# Nanobody against an ArnR1-like winged helix-turn-helix domain: interface notes

The nanobody covers a mixed patch of its target. A flexible stretch near the start of the chain supplies greasy side chains, the end of one helix and the loop after it supply alternating charges, and a later helix adds a face that is partly oily and partly acidic. The target is an ArnR1-like winged helix-turn-helix domain-containing protein from Planctomycetia, from a fold family best known for binding DNA.

Nobody has made or tested any of these proteins: every structure and every effect on binding described here is a computer prediction.

Target sequence: MNRLLPKPQRSVLRTFHQYLMEPREMLCFWGAGWDKHHLALEELVEKELLVREKRPGAYSLTKAGFEMMRECERTGA

Starting nanobody: DVQLVESGGGLVQPGGSLRLSCAASESIISTSSMAWYRQGPGEQRELVAVIFIRGLIEYADSVKGRFTISRDNAKNMVYLLMSNLRPEDTAVYYCNRLAPGPWGQGTQVTVSS

Computed backbone of the complex, before any changes:
């Protein structure tokens, strides 16, 4: 398997995939989900694969993030 | 439409080095995350290296430590320095945005003894 992104970031993108998220759709993270994912969420924002929405804990995929999410699923990550 | 032109490929022996270049017709390189992809015979195109818009870099596991991606925004160029090449690196190499647009012709890299 030819993985590119670090595992915590792949885990976040897999979460978006599990909820069938499209670009610009918000997914909210709270409680244990926030505790587990918050660092990776912010790292993905820095890479412009996610957008931090105005609602606290809410993030959405950019077009590049959506394509990377699909790449991670293709490689089994 | 942005045109991307790859160059610098060739035939090298295992352990050799090559530097690939990617020229863009406009300022796409400074405004996008840029990536190198490759496609071996009979294989699907795969992502090899990414330089994100803010300068962070990630590599596929198979090339980490051997390949270096870089970008020159002033010249609208992206590079891939490939070292310690192996036969499994044989492929046509392409550059594109991370959310890819139209593909160029690519540049062939062949690693063979």
């Amino acid at each position: 398997m030819n993985r590119l992104l670090p595992k915590p970031q792949r885990s976040v993108l897999r979460t978006f995939h599990q909820y069938l998220m499209e670009p610009r759709e918000m997914l909210c993270f709270w409680g244990a989900g926030w505790d587990k994912h918050h660092l990776a969420l912010e790292e993905l924002v820095e890479k412009e694969l996610l957008v931090r929405e105005k609602r606290p804990g809410a993030y959405s995929l950019t077009k590049a993030g959506f394509e990377m999410m699909r790449e991670c699923e293709r490689t089994g990550a | 439409d942005v045109q991307l032109v790859e160059s610098g490929g060739g035939l090298v022996q295992p352990g050799g080095s090559l530097r690939l270049s990617c020229a863009a017709s406009e300022s796409i390189i400074s405004t996008s995350s840029m990536a190198w992809y490759r496609q071996g015979p009979g294989e699907q195109r795969e992502l090899v290296a990414v330089i994100f818009i803010r300068g962070l870099i990630e590599y596929a596991d198979s090339v980490k430590g051997r390949f270096t991606i870089s970008r020159d925004n002033a010249k609208n160029m992206v590079y891939l320095l490939m070292s310690n090449l192996r036969p499994e690196d044989t492929a046509v190499y392409y550059c594109n945005r991370l959310a890819p647009g139209p593909w160029g012709q690519g540049t062939q890299v062949t690693v063979s003894s």

Residues are numbered sequentially along each chain as shown, not by an antibody scheme. In the starting model, the binder's Leu47 and Val50 sat on the target's Leu4, while Phe52 lay against Lys47 and Leu49. Glu58 paired with the target's Lys47, and Asp61 and Ser62 hydrogen-bonded to Asn2. Leu98 and Ala99, in the third binding loop (CDR3), rested on the later helix.

Each mutant below was compared with the parent sequence, meaning the best design up to that point. A change was carried forward only if its mutant scored above the parent.

## F52P + Y59N

Both changes fell in CDR2. Phe52 packed against the target's Lys47 and Leu49, while Tyr59 made only light contact with Arg3 and Leu4. The double mutant was predicted to impair binding severely, and the parent sequence was kept. Neither new residue could be placed reliably. Proline lacks the aromatic ring that had covered Leu49, which may have contributed, but the pair was tried together and the blame cannot be divided.

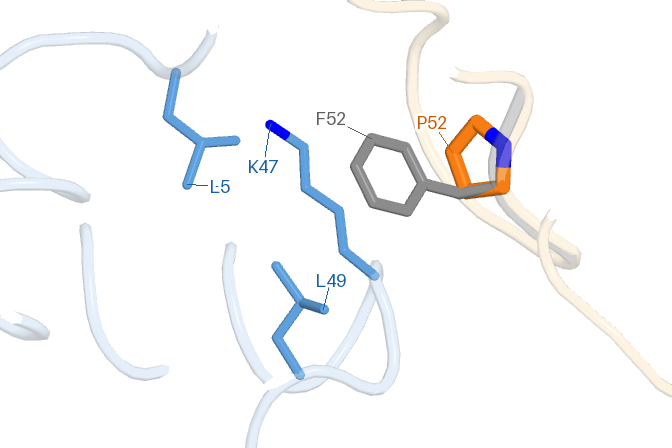
Close-up of F52P laid onto the earlier design's pose, with the old side chain in gray, the new one in orange and the target's Leu5, Lys47 and Leu49 in blue. Dashes in these pictures mark polar contacts in a single prediction; the description keeps to bonds found in a majority of the models.

## A99G

Ala99, in CDR3, packed against the target's Lys63 and Ala64. Changing it to glycine removed its only side-chain carbon. The mutant was predicted to bind more tightly, by a clear margin, and A99G entered the parent sequence. Gly99 itself only grazed Glu67, and the binder's Arg54 and Leu98 lost their packing on Glu46 and Ala64 respectively. The contacts therefore do not explain the gain.

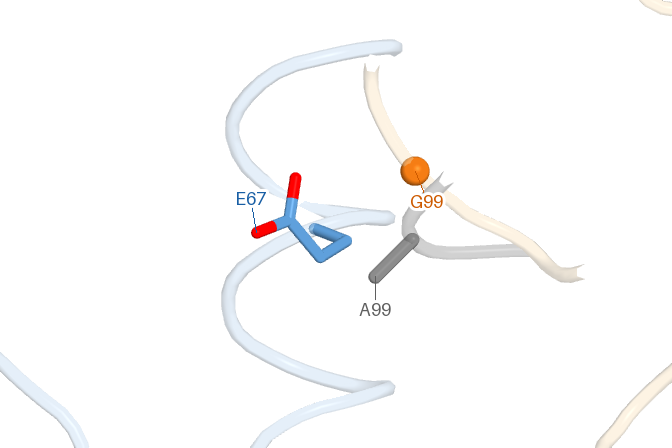
Close-up of A99G, with the old binder laid onto the new pose and the target's Glu67 shown.

## I53R + L98I

Ile53, in CDR2, brushed against the target's Glu48. Leu98, in CDR3, lightly touched Leu49, Ala64, Glu67 and Met68. The first change introduced a positive charge; the second only altered the branching of a greasy side chain. Together they were computed to be favorable, again clearly, and both were carried forward. Arg53 formed a salt bridge with Glu48, and Ile98 packed firmly on Glu67 and Met68. Opposite charges probably helped at position 53, though the two contributions were not separated.

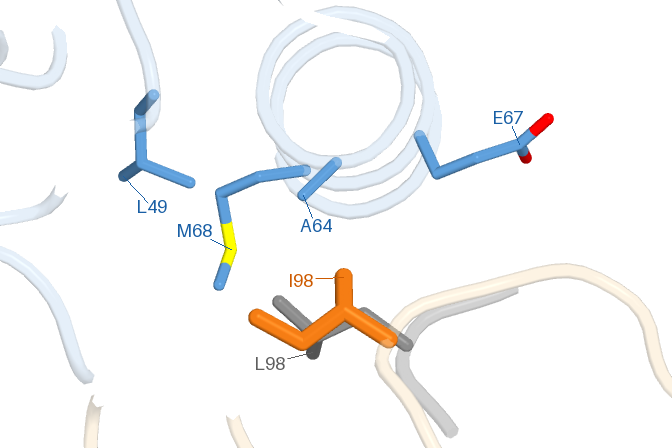
Close-up of L98I beside the target's Leu49, Ala64, Glu67 and Met68.

## E58A

Glu58, in CDR2, formed a salt bridge with the target's Lys47 and also packed on Leu4 and Pro6. Alanine kept neither the charge nor the length. This mutant scored far below the parent sequence, which stayed unchanged. Ala58 still rested on Leu4, but the contacts with Pro6 and Lys47 were gone. Losing the charge that matched Lys47 is the likeliest reason.

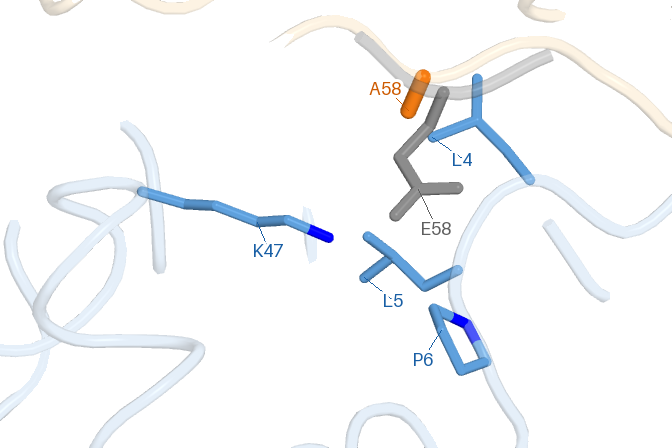
Close-up of E58A beside the target's Leu4, Leu5, Pro6 and Lys47.

## R53N

Arg53 held its salt bridge with the target's Glu48. Asparagine is shorter and polar but uncharged. The change was predicted to be strongly harmful and was dropped. Asn53 still reached Glu48 through a hydrogen bond, so contact alone was apparently not enough; the missing positive charge probably mattered.

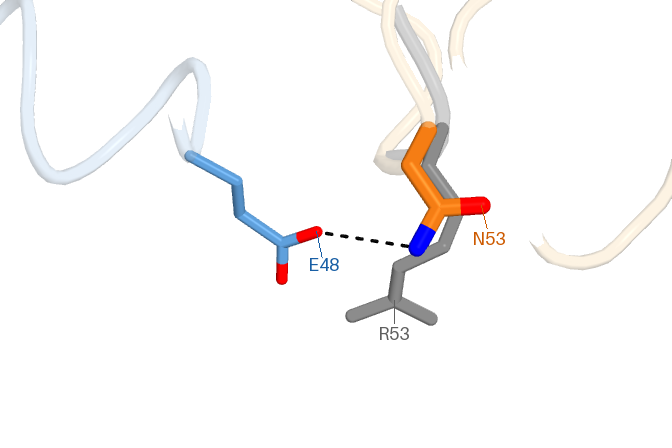
Close-up of R53N beside the target's Glu48.

## F52Y

Phe52 still packed on the target's Lys47 and Leu49. Tyrosine keeps the aromatic ring and adds one hydroxyl group. Even so, the mutant was predicted to bind much more weakly, and Phe52 remained. The model gave no dependable placement for Tyr52. The added polar group may have been poorly tolerated in a spot lined partly by Leu49, but without a reliable pose this is only a guess.

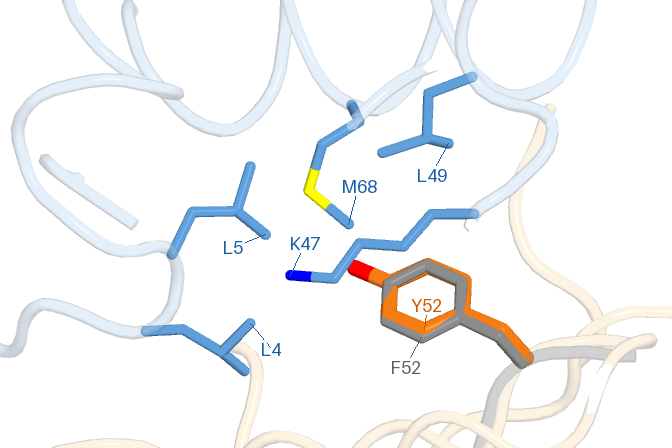
Close-up of F52Y laid onto the earlier design's pose, with the target's Leu4, Leu5, Lys47, Leu49 and Met68.

## I98E

Ile98 packed on the target's Glu67 and Met68. Glutamate put a negative charge in place of a greasy side chain. The change was computed to be highly unfavorable, and the parent sequence did not move. Glu98 had no trustworthy position in the model. Repulsion from Glu67, along with the loss of an oily partner for Met68, would fit the result.

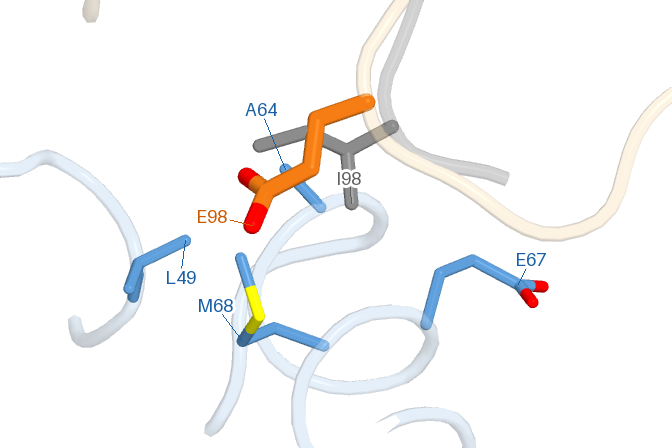
Close-up of I98E laid onto the earlier design's pose, with the target's Leu49, Ala64, Glu67 and Met68.

## F52S

This change replaced Phe52, with its packing on the target's Lys47 and Leu49, by a small polar serine. It was predicted to impair binding by a wide margin and was not kept. The nanobody settled in a different pose, where Ser52 packed on Glu46 and hydrogen-bonded to it. One new polar contact probably could not make up for the lost aromatic bulk.

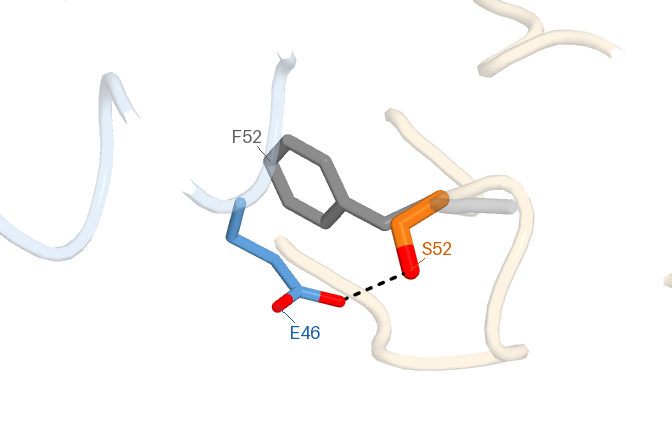
Close-up of F52S, with the old binder laid onto the new pose and the target's Glu46 shown.

## Y59L + P100I

Tyr59 touched the target's Arg3 and Leu4 only lightly, while Pro100, in CDR3, packed on Glu67. Both were exchanged for greasy, non-aromatic residues. The double mutant scored far below the parent sequence, so neither change was adopted. Leu59 kept the same faint contacts, but Ile100 had no steady partner. Elsewhere, the binder's Arg54 lost its packing on Glu48, and Asp61 lost its backbone hydrogen bond to Asn2. The losses fit a weaker interface without showing which change caused them.

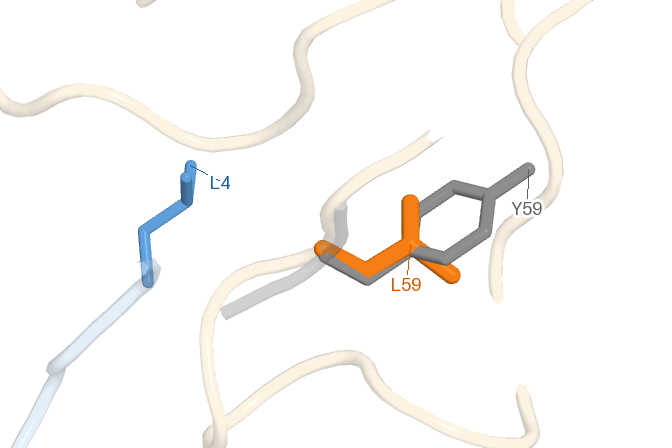
Close-up of Y59L beside the target's Leu4.

## R53T + P100Y

Arg53 supplied the salt bridge to the target's Glu48, and Pro100 packed on Glu67. Threonine removed the charge, and tyrosine added a large aromatic ring. Together they were predicted to be very harmful, and the parent sequence stood. Thr53 kept a hydrogen bond to Glu48, Tyr100 merely grazed Lys63, and Arg54 no longer packed on Glu48. The lost charge at position 53 may have contributed, as R53N had also fared badly, but the effect of P100Y remains unknown.

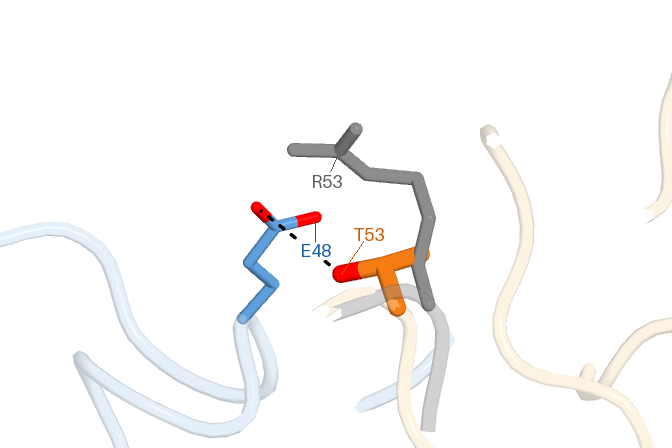
Close-up of R53T beside the target's Glu48.

## L56K

Leu56, in CDR2, packed on the target's Glu46 and Lys47. Lysine offered a possible partner for the first and a like charge to the second. The mutant was predicted to bind far more weakly and was set aside. Lys56 could not be placed with confidence. Repulsion from Lys47 and the loss of a greasy side chain are plausible causes.

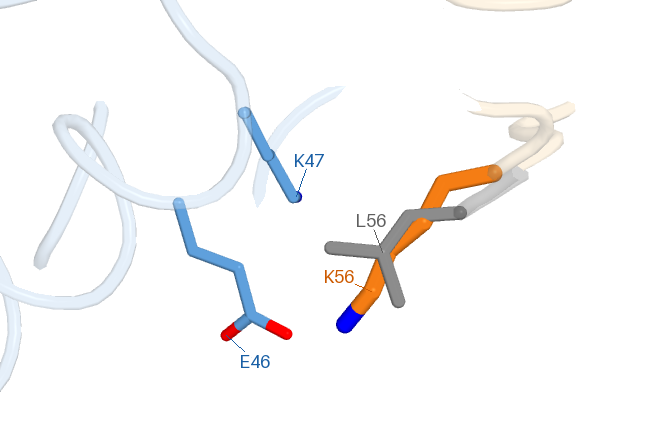
Close-up of L56K beside the target's Glu46 and Lys47.

## F52D + I98W

Phe52 packed on the target's Lys47 and Leu49, and Ile98 on Glu67 and Met68. One change brought in a negative charge, the other a much larger aromatic. The pair was computed to be severely unfavorable, leaving the parent sequence in place. Neither residue had a reliable pose. Aspartate could in principle attract Lys47, but it cannot replace an aromatic ring against Leu49. I98W was not tried alone, so its own effect is unresolved.

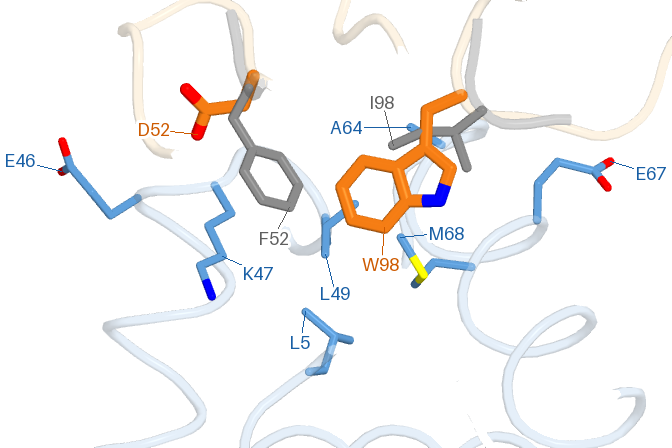
Close-up of F52D and I98W laid onto the earlier design's pose, with the target's Leu5, Glu46, Lys47, Leu49, Ala64, Glu67 and Met68.

## F52Y + L56F

Phe52 met the target's Lys47 and Leu49, and its neighbor Leu56 met Glu46 and Lys47. Here F52Y returned, joined by a bulkier greasy residue at position 56. Binding was again predicted to suffer badly, and both changes were discarded. Neither side chain was placed dependably. F52Y had been harmful by itself, and L56F evidently did not rescue it; whether L56F would be tolerated alone is unknown.

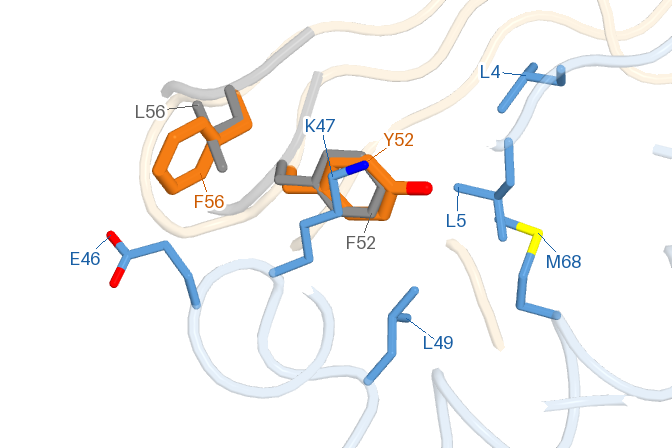
Close-up of F52Y and L56F laid onto the earlier design's pose, with the target's Leu4, Leu5, Glu46, Lys47, Leu49 and Met68.

## R54P

Arg54, in CDR2, formed salt bridges with the target's Glu46 and Glu48 and packed on the latter. Proline removed the charge and shortened the side chain. The change was predicted to be harmless: the mutant scored about level with the parent sequence, which was retained. Pro54 packed on Lys47 and Glu48, while the binder's Phe52 gained contact with Met68. These new contacts may have offset the lost charge pairs.

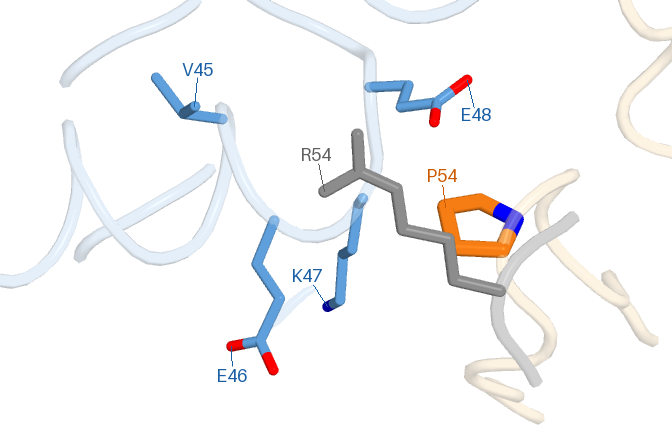
Close-up of R54P beside the target's Val45, Glu46, Lys47 and Glu48.

## F52T + P100R

Phe52 packed on the target's Lys47 and Leu49, and Pro100 on Glu67. Threonine is small and partly polar; arginine brought a positive charge close to an acidic residue. The double mutant was predicted to impair binding heavily, and the parent sequence was kept. Neither new residue had a credible position. Loss of the aromatic ring is a likely contributor, but P100R was not isolated.

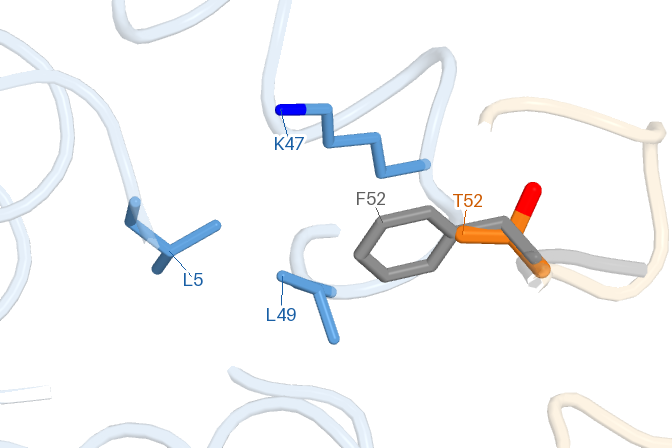
Close-up of F52T laid onto the earlier design's pose, with the target's Leu5, Lys47 and Leu49.

## V50F

Val50, in CDR2, packed on the target's Leu4. Phenylalanine is also greasy but considerably larger. It scored far below the parent sequence and was rejected. Phe50 could not be placed reliably. Since both residues are hydrophobic, excess size is the simplest explanation.

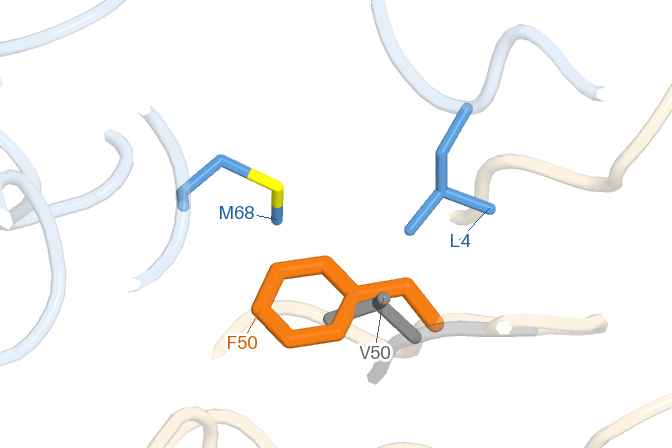
Close-up of V50F beside the target's Leu4 and Met68.

## Final design

The best design carried I53R + L98I + A99G and was predicted to bind far more tightly than the starting nanobody, through a confidently modelled interface.

Final nanobody: DVQLVESGGGLVQPGGSLRLSCAASESIISTSSMAWYRQGPGEQRELVAVIFRRGLIEYADSVKGRFTISRDNAKNMVYLLMSNLRPEDTAVYYCNRIGPGPWGQGTQVTVSS

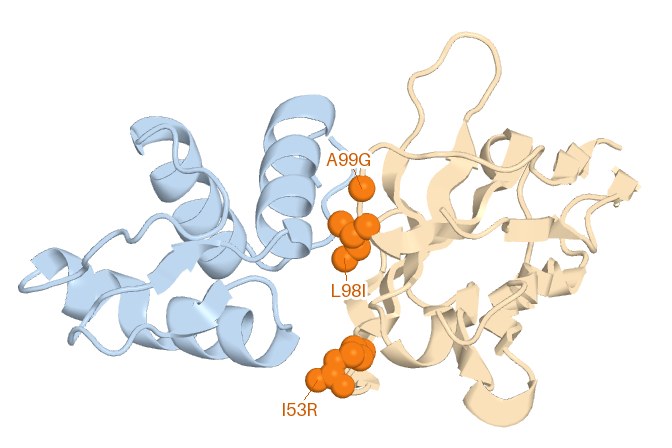
The whole final complex, with the target in pale blue, the binder in pale orange and the side chains that differ from the start as orange spheres.

## What this target wants from a binder

The predictions favored phenylalanine at position 52, against the target's Lys47 and Leu49. Every replacement tried there did badly, alone or in a pair, including the closely related tyrosine. Position 50 favored a compact greasy residue beside Leu4, and position 56 favored leucine over lysine.

Charge needed to match its surroundings. Glutamate at 58 suited the target's Lys47, and arginine at 53 suited Glu48, where uncharged hydrogen-bonding residues fell short. Arginine at 54 appeared dispensable despite its salt bridges.

In CDR3, the predictions favored glycine at 99 and a greasy residue at 98, and disfavored a negative charge near Glu67. Isoleucine at 98 arrived together with I53R, so its own benefit is uncertain. Replacing Pro100 is best treated with caution, as it was only ever changed alongside another residue. The contacts of Leu47, Asp61 and Ser62 with the target's first few residues persisted in the final model, but those positions were never varied.